# Edits to a minibinder against the Streptomyces transcription factor WhiB

The surface covered by the starting binder on WhiB, a transcription factor from an unclassified Streptomyces, comprised the N-terminal loop, a patch of aromatic and aliphatic side chains, and the region around a C-terminal helix bearing leucines and arginines. All structures and binding effects described here were computed, and none was measured.

Target sequence: MTIRTLTRLTDTTGAWKQSAACAANGIDPDIFHAGEREPRLVDEARTICEGCPVRVACLTAAYTEGDSWSVRGGLTSRQRLYYLRKNEQHIPRAVADATDDVSVLLKHIYEQHTRQRGGHVLWTDTRHFINVRNKPYTVHQLAFIALYGVTPVGQVQRMCDVEDCVGQRCLTDRRQRDLAKRLTA

Starting sequence of the 63-residue minibinder: NKYKLTEEEFEQTLLPFALVFENATDEQLEKAIEIVREEYPDEADRDRFERYIRAVMRERRRQ

In silico complex, binder last:
């Protein structure tokens, strides 16, 4: 088992579906197709989704697939439409608004403001930080969250000598640096 | 168990560490296993980390 195998669990190719709470044994899949006439089933489906470890990925997929029927990511189709309209049809913003989880939005921003250069990824925006939902992120913090899907511990440092690099192999947080020190001690 | 990692916590911990492991020598990876034994009180968590670390060593030997 390699980093590439484990990284597959966090990608967008659909592997996340195996970790979905709704895939658990004993759950009737039909409750996720319940409508307004079946509010108890809708509430049951939403409760399952609210505890789901891949809720954000599922909701994002519902938007990109154009799902207009199912309860997905803890939202009915009407609720998904509400957030999409509220956010000017911008899916990453709608997901962040509906879930209070900015990870998809930060990944979108990272993808829009980077370019590849050999083994490095260069930040192309002149700003040193980006405000997202009234919270400032340094470019390094944003990149770390976009790349790993988790909040960094401590300062995010660039370990290479390439100016503006925000590549995954070049950014480290304190946990990574502390572990690396212990491995060489 | 209060000290056992949830699946999400395990993945959140492992993802940043995976690059450190990928860049480590086999000797350093054996040391990483010792560190995991010291840091994680739950046996299932230790086993999951150790299986990943040993898989990294096995994949290298196949190359």
């Amino acid at each position: 088992m390699t980093i590439r195998t484990l990284t597959r669990l966090t990608d967008t190719t659909g592997a996340w579906k195996q970790s979905a709470a709704c895939a658990a044994n004993g759950i009737d899949p039909d409750i996720f197709h319940a409508g307004e006439r079946e509010p108890r089933l809708v509430d049951e489906a939403r409760t399952i989704c609210e505890g789901c470890p891949v809720r954000v990925a599922c909701l994002t997929a519902a938007y990109t697939e154009g799902d207009s029927w199912s309860v997905r990511g803890g939202l009915t189709s009407r609720q998904r439409l509400y957030y999409l309209r509220k956010n000017e049809q911008h899916i990453p913003r709608a997901v962040a608004d509906a879930t209070d989880d900015v990870s998809v939005l930060l990944k979108h921003i990272y993808e829009q403001h980077t370019r590849q250069r050999g083994g490095h990824v260069l930040w192309t925006d002149t700003r040193h930080f980006i405000n997202v939902r009234n919270k400032p992120y340094t470019v390094h913090q944003l990149a770390f969250i976009a790349l790993y899907g988790v909040t960094p511990v401590g300062q995010v440092q660039r370990m290479c000598d390439v100016e503006d690099c925000v590549g995954q192999r070049c950014l480290t947080d304190r946990r990574q640096r502390d572990l690396a020190k212990r491995l060489t001690a | 168990n209060k000290y056992k990692l949830t699946e999400e916590e395990f993945e959140q911990t492992l993802l940043p560490f995976a690059l450190v492991f990928e860049n480590a020598t086999d000797e350093q990876l054996e040391k990483a296993i010792e560190i995991v034994r010291e840091e994680y009180p739950d046996e299932a968590d230790r086993d999951r980390f150790e299986r990943y670390i040993r898989a990294v060593m096995r994949e290298r030997r196949r190359q």

Each variant was built on, and compared with, the best design up to that point, termed the parent sequence. Edits were carried forward only where stated.

## p.Pro16Gly and p.Tyr52Phe

As a result of p.Pro16Gly and p.Tyr52Phe, much predicted affinity toward the target was lost. In the binder's first helix, Pro16 had rested against target Phe144, Tyr148 and Gln176, with a backbone hydrogen bond to the last. In its third helix, Tyr52 had met target Thr2, Ile3 and Leu6. No reliable complex emerged, and the loss of the proline ring could not be separated from that of the tyrosine hydroxyl.

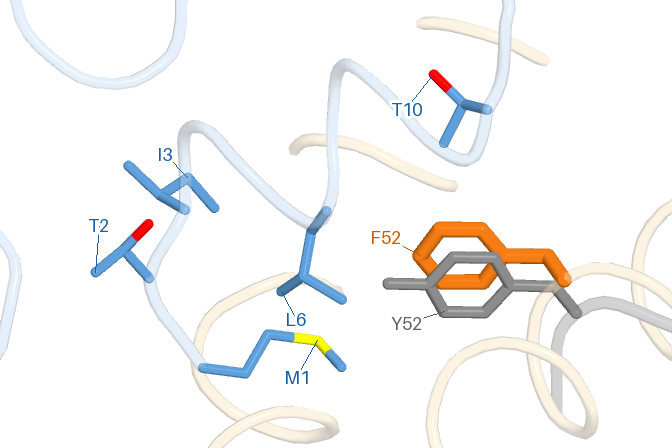
The p.Tyr52Phe edit, old side chain gray and new orange, with target residues including Thr2, Ile3 and Leu6 in blue. Each close-up shows one of several predicted models, with close polar atoms joined by dashes; a bond that most other predictions lack is treated as absent in the text.

## p.Pro16Val

With p.Pro16Val, affinity was expected to decrease sharply, and the binder could not be placed with confidence. Valine is nonpolar and similar in size to proline, which suggested that the target's aromatic patch depended on the ring's shape or its constraint on the backbone.

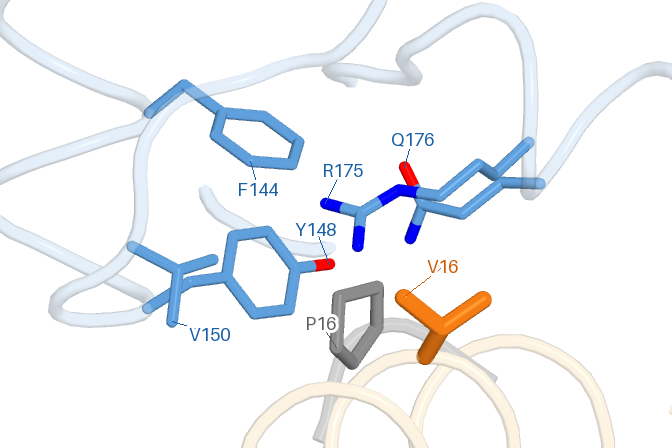
The p.Pro16Val edit, overlaid on the parent pose beside target Phe144, Tyr148 and Gln176.

## p.Glu11Lys, p.Ile35Ala and p.Glu39Val

The variant combining p.Glu11Lys, p.Ile35Ala and p.Glu39Val had far lower modelled affinity than the parent sequence. Binder Glu11 had only grazed target Leu9, whereas in the second helix Ile35 had packed against target Arg182 and Glu39 had formed a salt bridge with it. Removing both kinds of support for this arginine may explain why no credible complex was found.

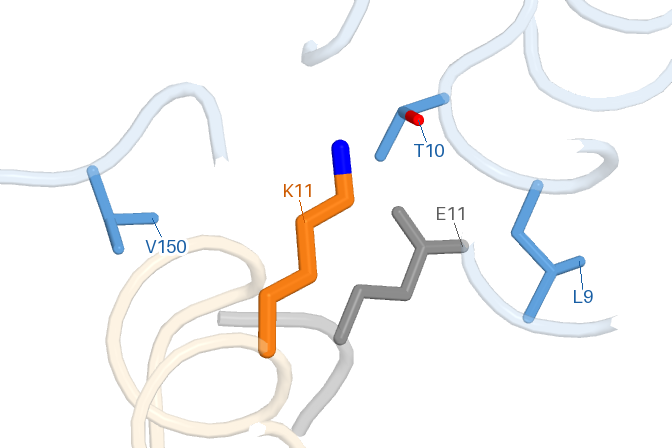
The p.Glu11Lys edit near target Leu9, Thr10 and Val150.

## p.Glu39Asp

In the p.Glu39Asp variant, the predicted interaction was strengthened, and the edit was carried forward. Aspartate kept the salt bridge to target Arg182, so the contacts alone did not explain the gain. Its shorter side chain may have given up less freedom on pairing.

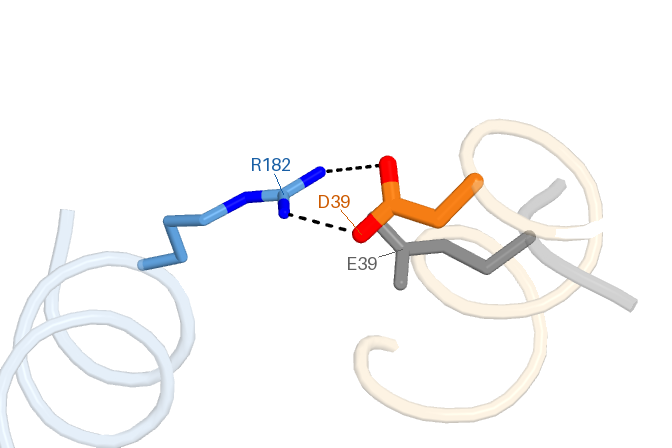
The p.Glu39Asp edit beside target Arg182.

## p.Ala24Gln and p.Tyr52Ala

Introduced into the parent sequence, p.Ala24Gln and p.Tyr52Ala produced a large loss in computed binding and left the binder's placement uncertain. Ala24, in a binder loop, had brushed target Leu183, while Tyr52 had lain against target Leu6. Either the added bulk in the loop or the missing aromatic ring could have been responsible.

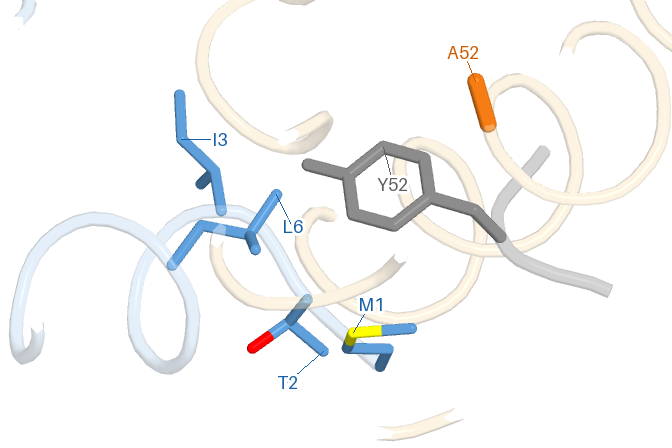
The p.Tyr52Ala edit, overlaid on the parent pose near target Ile3 and Leu6.

## p.Glu22Ala, p.Ile35Tyr and p.Tyr52Glu

As a result of p.Glu22Ala, p.Ile35Tyr and p.Tyr52Glu, predicted affinity fell steeply. Binder Glu22 had scarcely reached target Ile3, but Ile35 had fitted against target Leu179 and Arg182, and Tyr52 against target Leu6. No dependable pose remained, perhaps because a bulky ring and a new charge had entered those packing sites.

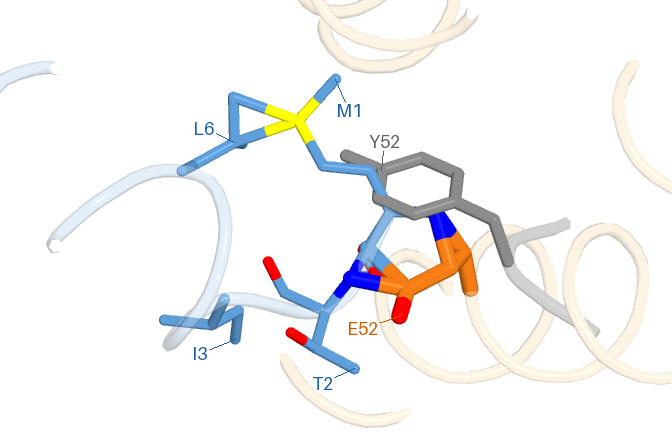
The p.Tyr52Glu edit near target Met1, Ile3 and Leu6.

## p.Gln28Pro

With p.Gln28Pro, affinity was expected to decrease greatly, and no convincing complex was obtained. Binder Gln28 had leaned on target Leu183. Proline lacks the amide hydrogen used in helical hydrogen bonding, so it may have disturbed the second helix as well as that contact.

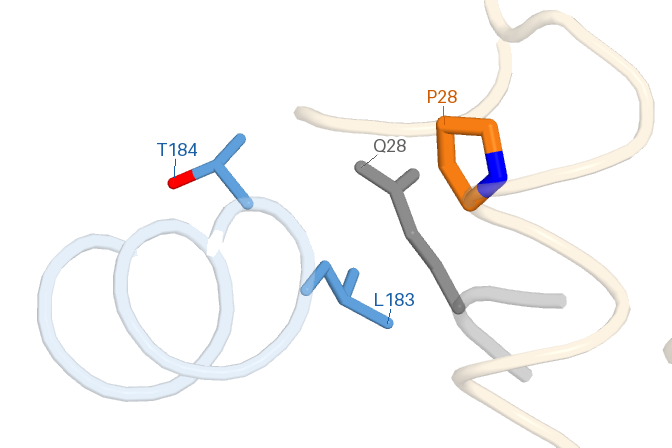
The p.Gln28Pro edit beside target Leu183 and Thr184.

## p.Leu15Ala, p.Ala18Ser and p.Ala55Ser

The variant bearing p.Leu15Ala, p.Ala18Ser and p.Ala55Ser had higher modelled affinity than the parent sequence, and all three edits were kept. Binder Leu15 had skimmed target Thr7, Tyr148 and Val150, whereas the smaller Ala15 settled against target Leu6. Position 18, previously without a steady partner, gained a hydrogen bond to the backbone of target Arg4, and position 55 gave up a marginal contact with target Met1.

Elsewhere, binder Pro16 regained target Tyr148 and binder Leu19 lost target Gln168. A serine hydroxyl suits the exposed backbone of a loop, but no single edit could be credited.

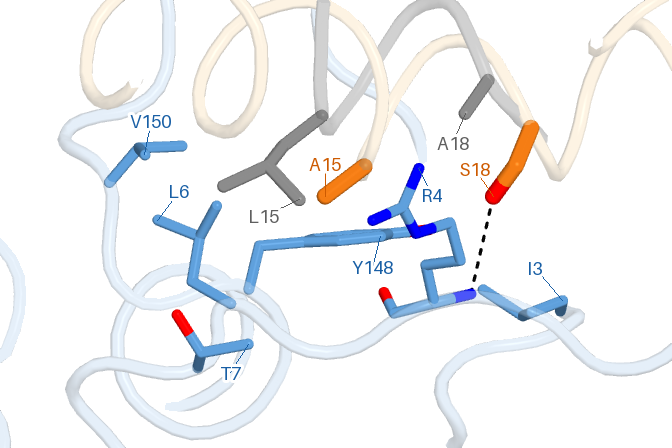
The p.Leu15Ala and p.Ala18Ser edits near target Arg4, Leu6 and Tyr148.

## p.Glu11Tyr, p.Leu14Ile and p.Glu59Gln

In the variant with p.Glu11Tyr, p.Leu14Ile and p.Glu59Gln, the predicted interaction was weakened. Binder Glu11 had lightly touched target Arg4 and Leu6, while Leu14 and Glu59 had packed against target Arg4 and Met1, respectively. None of the replacements held a steady contact. Binder Pro16 also lost target Phe144 and Tyr148, and Leu19 exchanged target Ile3 for Gln168, suggesting that the first helix had shifted.

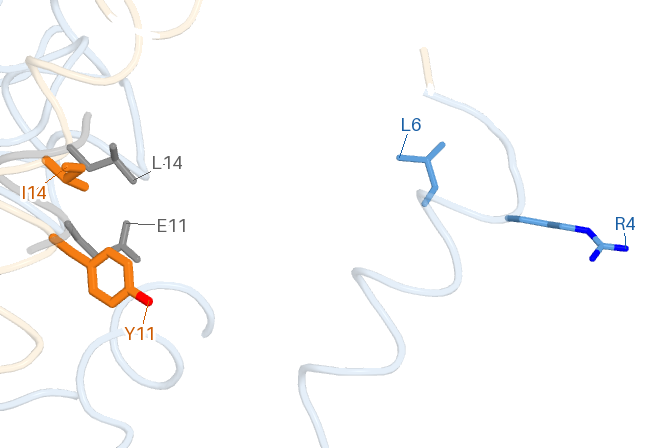
The p.Glu11Tyr and p.Leu14Ile edits near target Arg4 and Leu6.

## p.Phe17Met, p.Glu22Asp and p.Glu38Arg

Introduced together, p.Phe17Met, p.Glu22Asp and p.Glu38Arg produced a large loss in computed binding, with no trustworthy pose. Binder Phe17 had covered target Arg175 and Leu179, Glu22 had touched target Met1 and paired with target Arg169, and Glu38 had paired with target Arg182. Repulsion from the reversed charge at position 38 was plausible, although the lost ring or shortened acid could also have mattered.

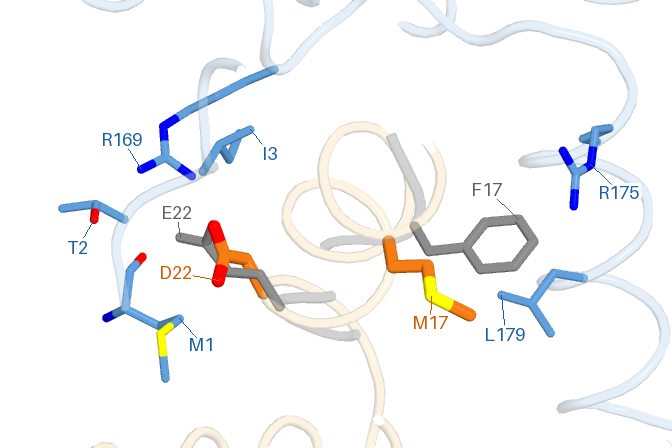
The p.Phe17Met and p.Glu22Asp edits, overlaid on the parent pose near target Arg169, Arg175 and Leu179.

## p.Leu19Asp and p.Gln63Arg

As a result of p.Leu19Asp and p.Gln63Arg, much predicted affinity was lost, along with any well-defined complex. Binder Leu19 had packed against target Ile3 and Arg169, whereas the terminal Gln63 had no stable partner. Replacing a nonpolar contact with a short, charged side chain therefore seemed the likelier cause, despite the nearby arginine.

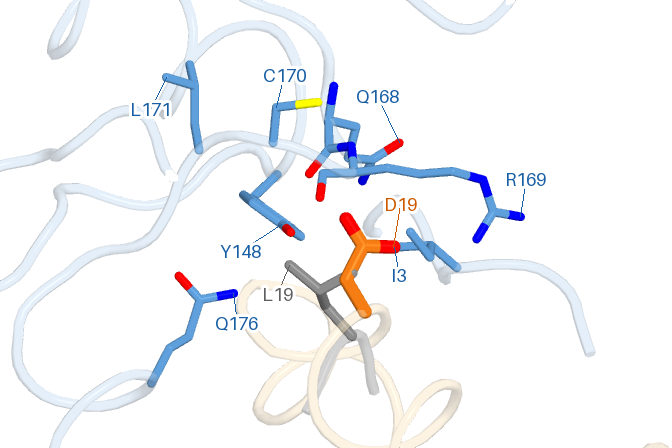
The p.Leu19Asp edit, overlaid on the parent pose near target Ile3, Gln168 and Arg169.

## p.Tyr52Asp

With p.Tyr52Asp, affinity was expected to decrease. The tyrosine had rested on target Arg4; aspartate met target Met1 instead, and binder Pro16 lost target Phe144. A negative charge apparently did not substitute for the ring's broad packing surface.

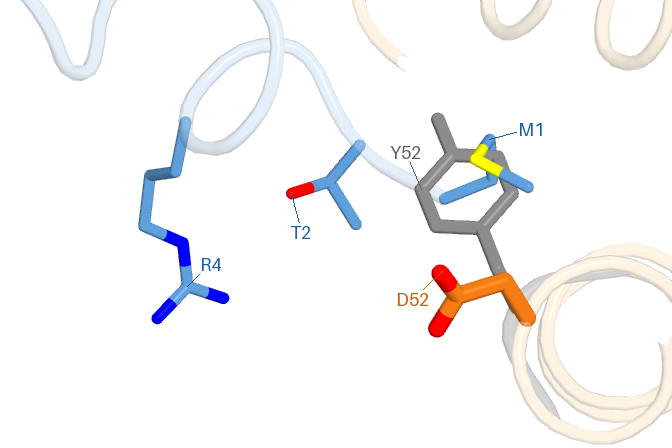
The p.Tyr52Asp edit near target Met1, Thr2 and Arg4.

## p.Glu8Lys and p.Lys31Leu

The variant with p.Glu8Lys and p.Lys31Leu had higher modelled affinity than the parent sequence, and both edits were retained. Binder Glu8 had only grazed target Arg8 and Pro53, but Lys8 hydrogen-bonded to the backbone of target Glu50 and lay along Gly51 and Pro53. Binder Leu31 kept the contact with target Leu183 while forfeiting the lysine's hydrogen bonds to the backbone of target Arg182 and Ala185.

Binder Glu11, Pro16 and Glu22 gained target Pro53, Val150 and Ile3, respectively, while Pro16 lost target Phe144 and Leu19 lost target Ile3. Lysine can donate a hydrogen bond to a backbone carbonyl, which glutamate cannot, and leucine suits a leucine partner, so either edit may have helped.

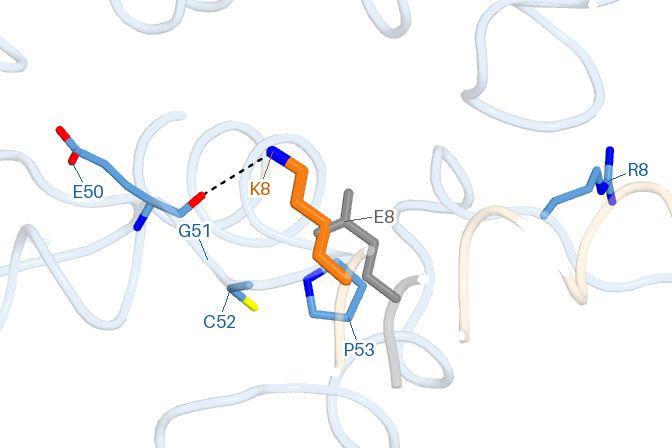
The p.Glu8Lys edit beside target Glu50, Gly51 and Pro53.

## p.Glu7Ile

In the p.Glu7Ile variant, the predicted interaction was greatly weakened, and the binder had no reliable placement. Binder Glu7 had packed against target Pro53, a contact that hardly explained so large an effect. The β-branched isoleucine may have fitted poorly near the start of the helix.

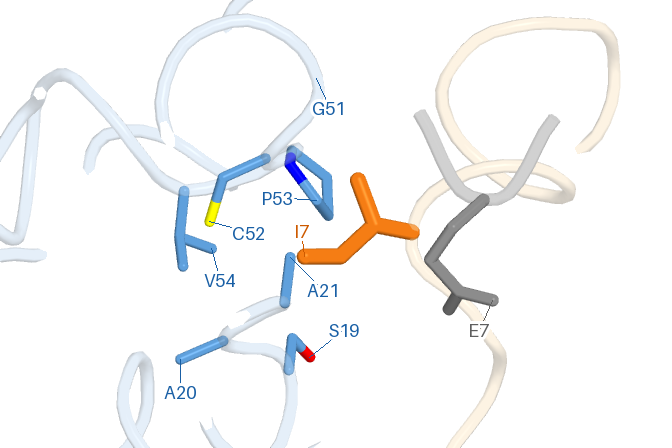
The p.Glu7Ile edit, overlaid on the parent pose near target Gly51, Cys52 and Pro53.

## p.Ala15Ile and p.Asp39Tyr

Introduced into the parent sequence, p.Ala15Ile and p.Asp39Tyr produced a large loss in computed binding. Binder Ile15 packed against target Leu6, Leu9 and Tyr148, where alanine had made only glancing contacts. Tyr39, however, lost the salt bridge to target Arg182, and binder Lys8 and Glu11 lost their packing on the target loop around Pro53. The added nonpolar contact seemingly could not offset these losses, and may itself have displaced the helix.

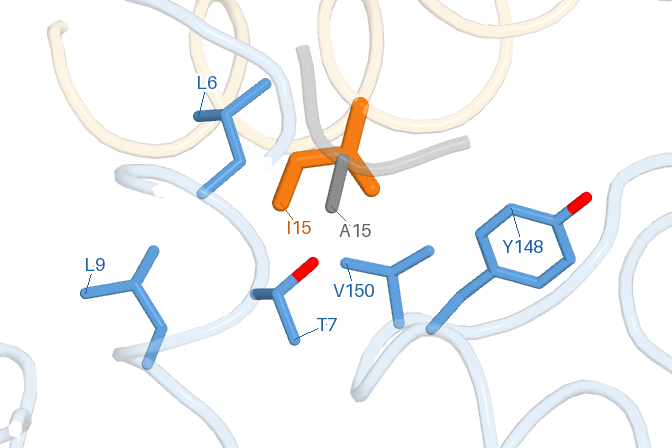
The p.Ala15Ile edit near target Leu6, Leu9 and Tyr148.

## p.Pro16Leu, p.Ile35Gln and p.Gln63Thr

As a result of p.Pro16Leu, p.Ile35Gln and p.Gln63Thr, predicted affinity dropped sharply. Binder Leu16 kept target Tyr148 and Gln176 but traded Val150 for Phe144 and Arg175. Gln35 still met target Arg182, whereas Thr63 lost the glutamine's packing and hydrogen bond with target Met1.

Although binder Ala32 gained target Leu183, Glu38 lost its salt bridge to target Arg182, and Lys8 and Glu11 lost target Gly51 and Pro53, respectively. Such scattered changes suggested that the whole binder sat differently.

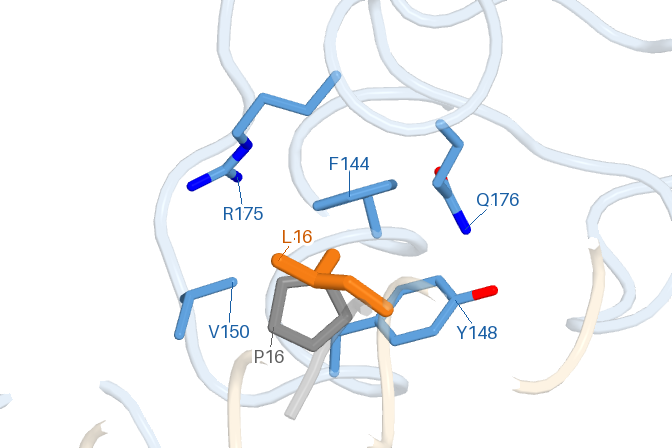
The p.Pro16Leu edit beside target Phe144, Tyr148 and Gln176.

## p.Thr13Phe

With p.Thr13Phe, affinity was expected to decrease steeply, and no credible complex emerged. Binder Thr13 had only just reached target Arg175. That light contact need not have meant free space, and the large ring may have crowded the interface.

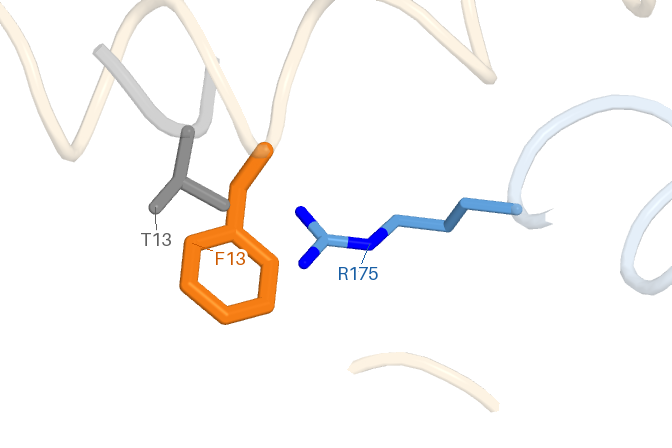
The p.Thr13Phe edit beside target Arg175.

## p.Glu22Leu

The p.Glu22Leu variant had lower modelled affinity than the parent sequence. Both side chains packed against target Ile3, so the contacts left the result unexplained. The glutamate had paired with target Arg169 in some earlier complexes, and its charge may still have contributed.

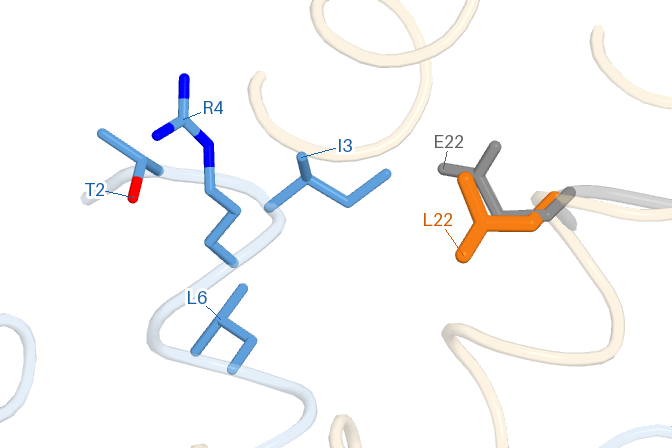
The p.Glu22Leu edit near target Thr2, Ile3 and Arg4.

## The resulting design and the preferences of WhiB

The best design carried p.Glu8Lys, p.Leu15Ala, p.Ala18Ser, p.Lys31Leu, p.Glu39Asp and p.Ala55Ser. Its predicted binding was far better than that of the starting design, and its interface was modelled with confidence.

Final sequence: NKYKLTEKEFEQTLAPFSLVFENATDEQLELAIEIVREDYPDEADRDRFERYIRSVMRERRRQ

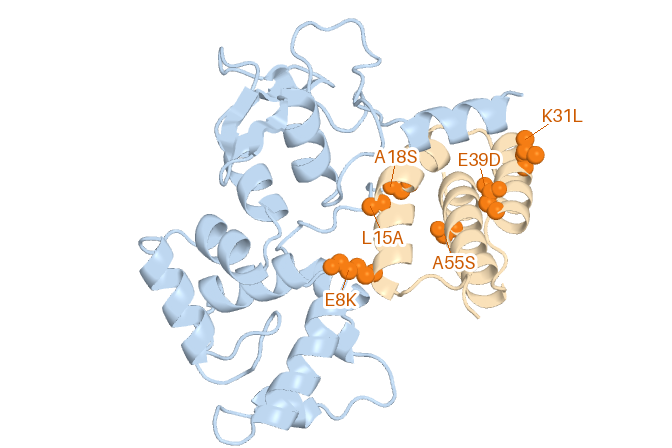
The whole final complex, with the target pale blue, the binder pale orange and side chains differing from the start as orange spheres.

The predictions favored a nonpolar core on the binder's first helix. Pro16, for which no tested replacement succeeded, sat against target Tyr148, Val150 and Gln176. Binder Phe17, Val20 and Phe21 gathered around target Leu179, and Leu19 lay against target Arg169. On the second helix, they favored aliphatic Leu31 and Ile35 against target Leu183 and Arg182, with acids at positions 38 and 39 pairing with that arginine. Aspartate at 39 was the only improvement isolated as a single edit.

At the edges, the favored binder placed Glu7, Lys8 and Glu11 against target Pro53, kept small residues at 15 and 18, and retained Glu22 and Tyr52. Single edits argued against isoleucine at 7, phenylalanine at 13, valine at 16, leucine at 22, proline at 28 and aspartate at 52. Combined edits argued, less conclusively, against a charge at position 19 and against removing the acids that faced target Arg182.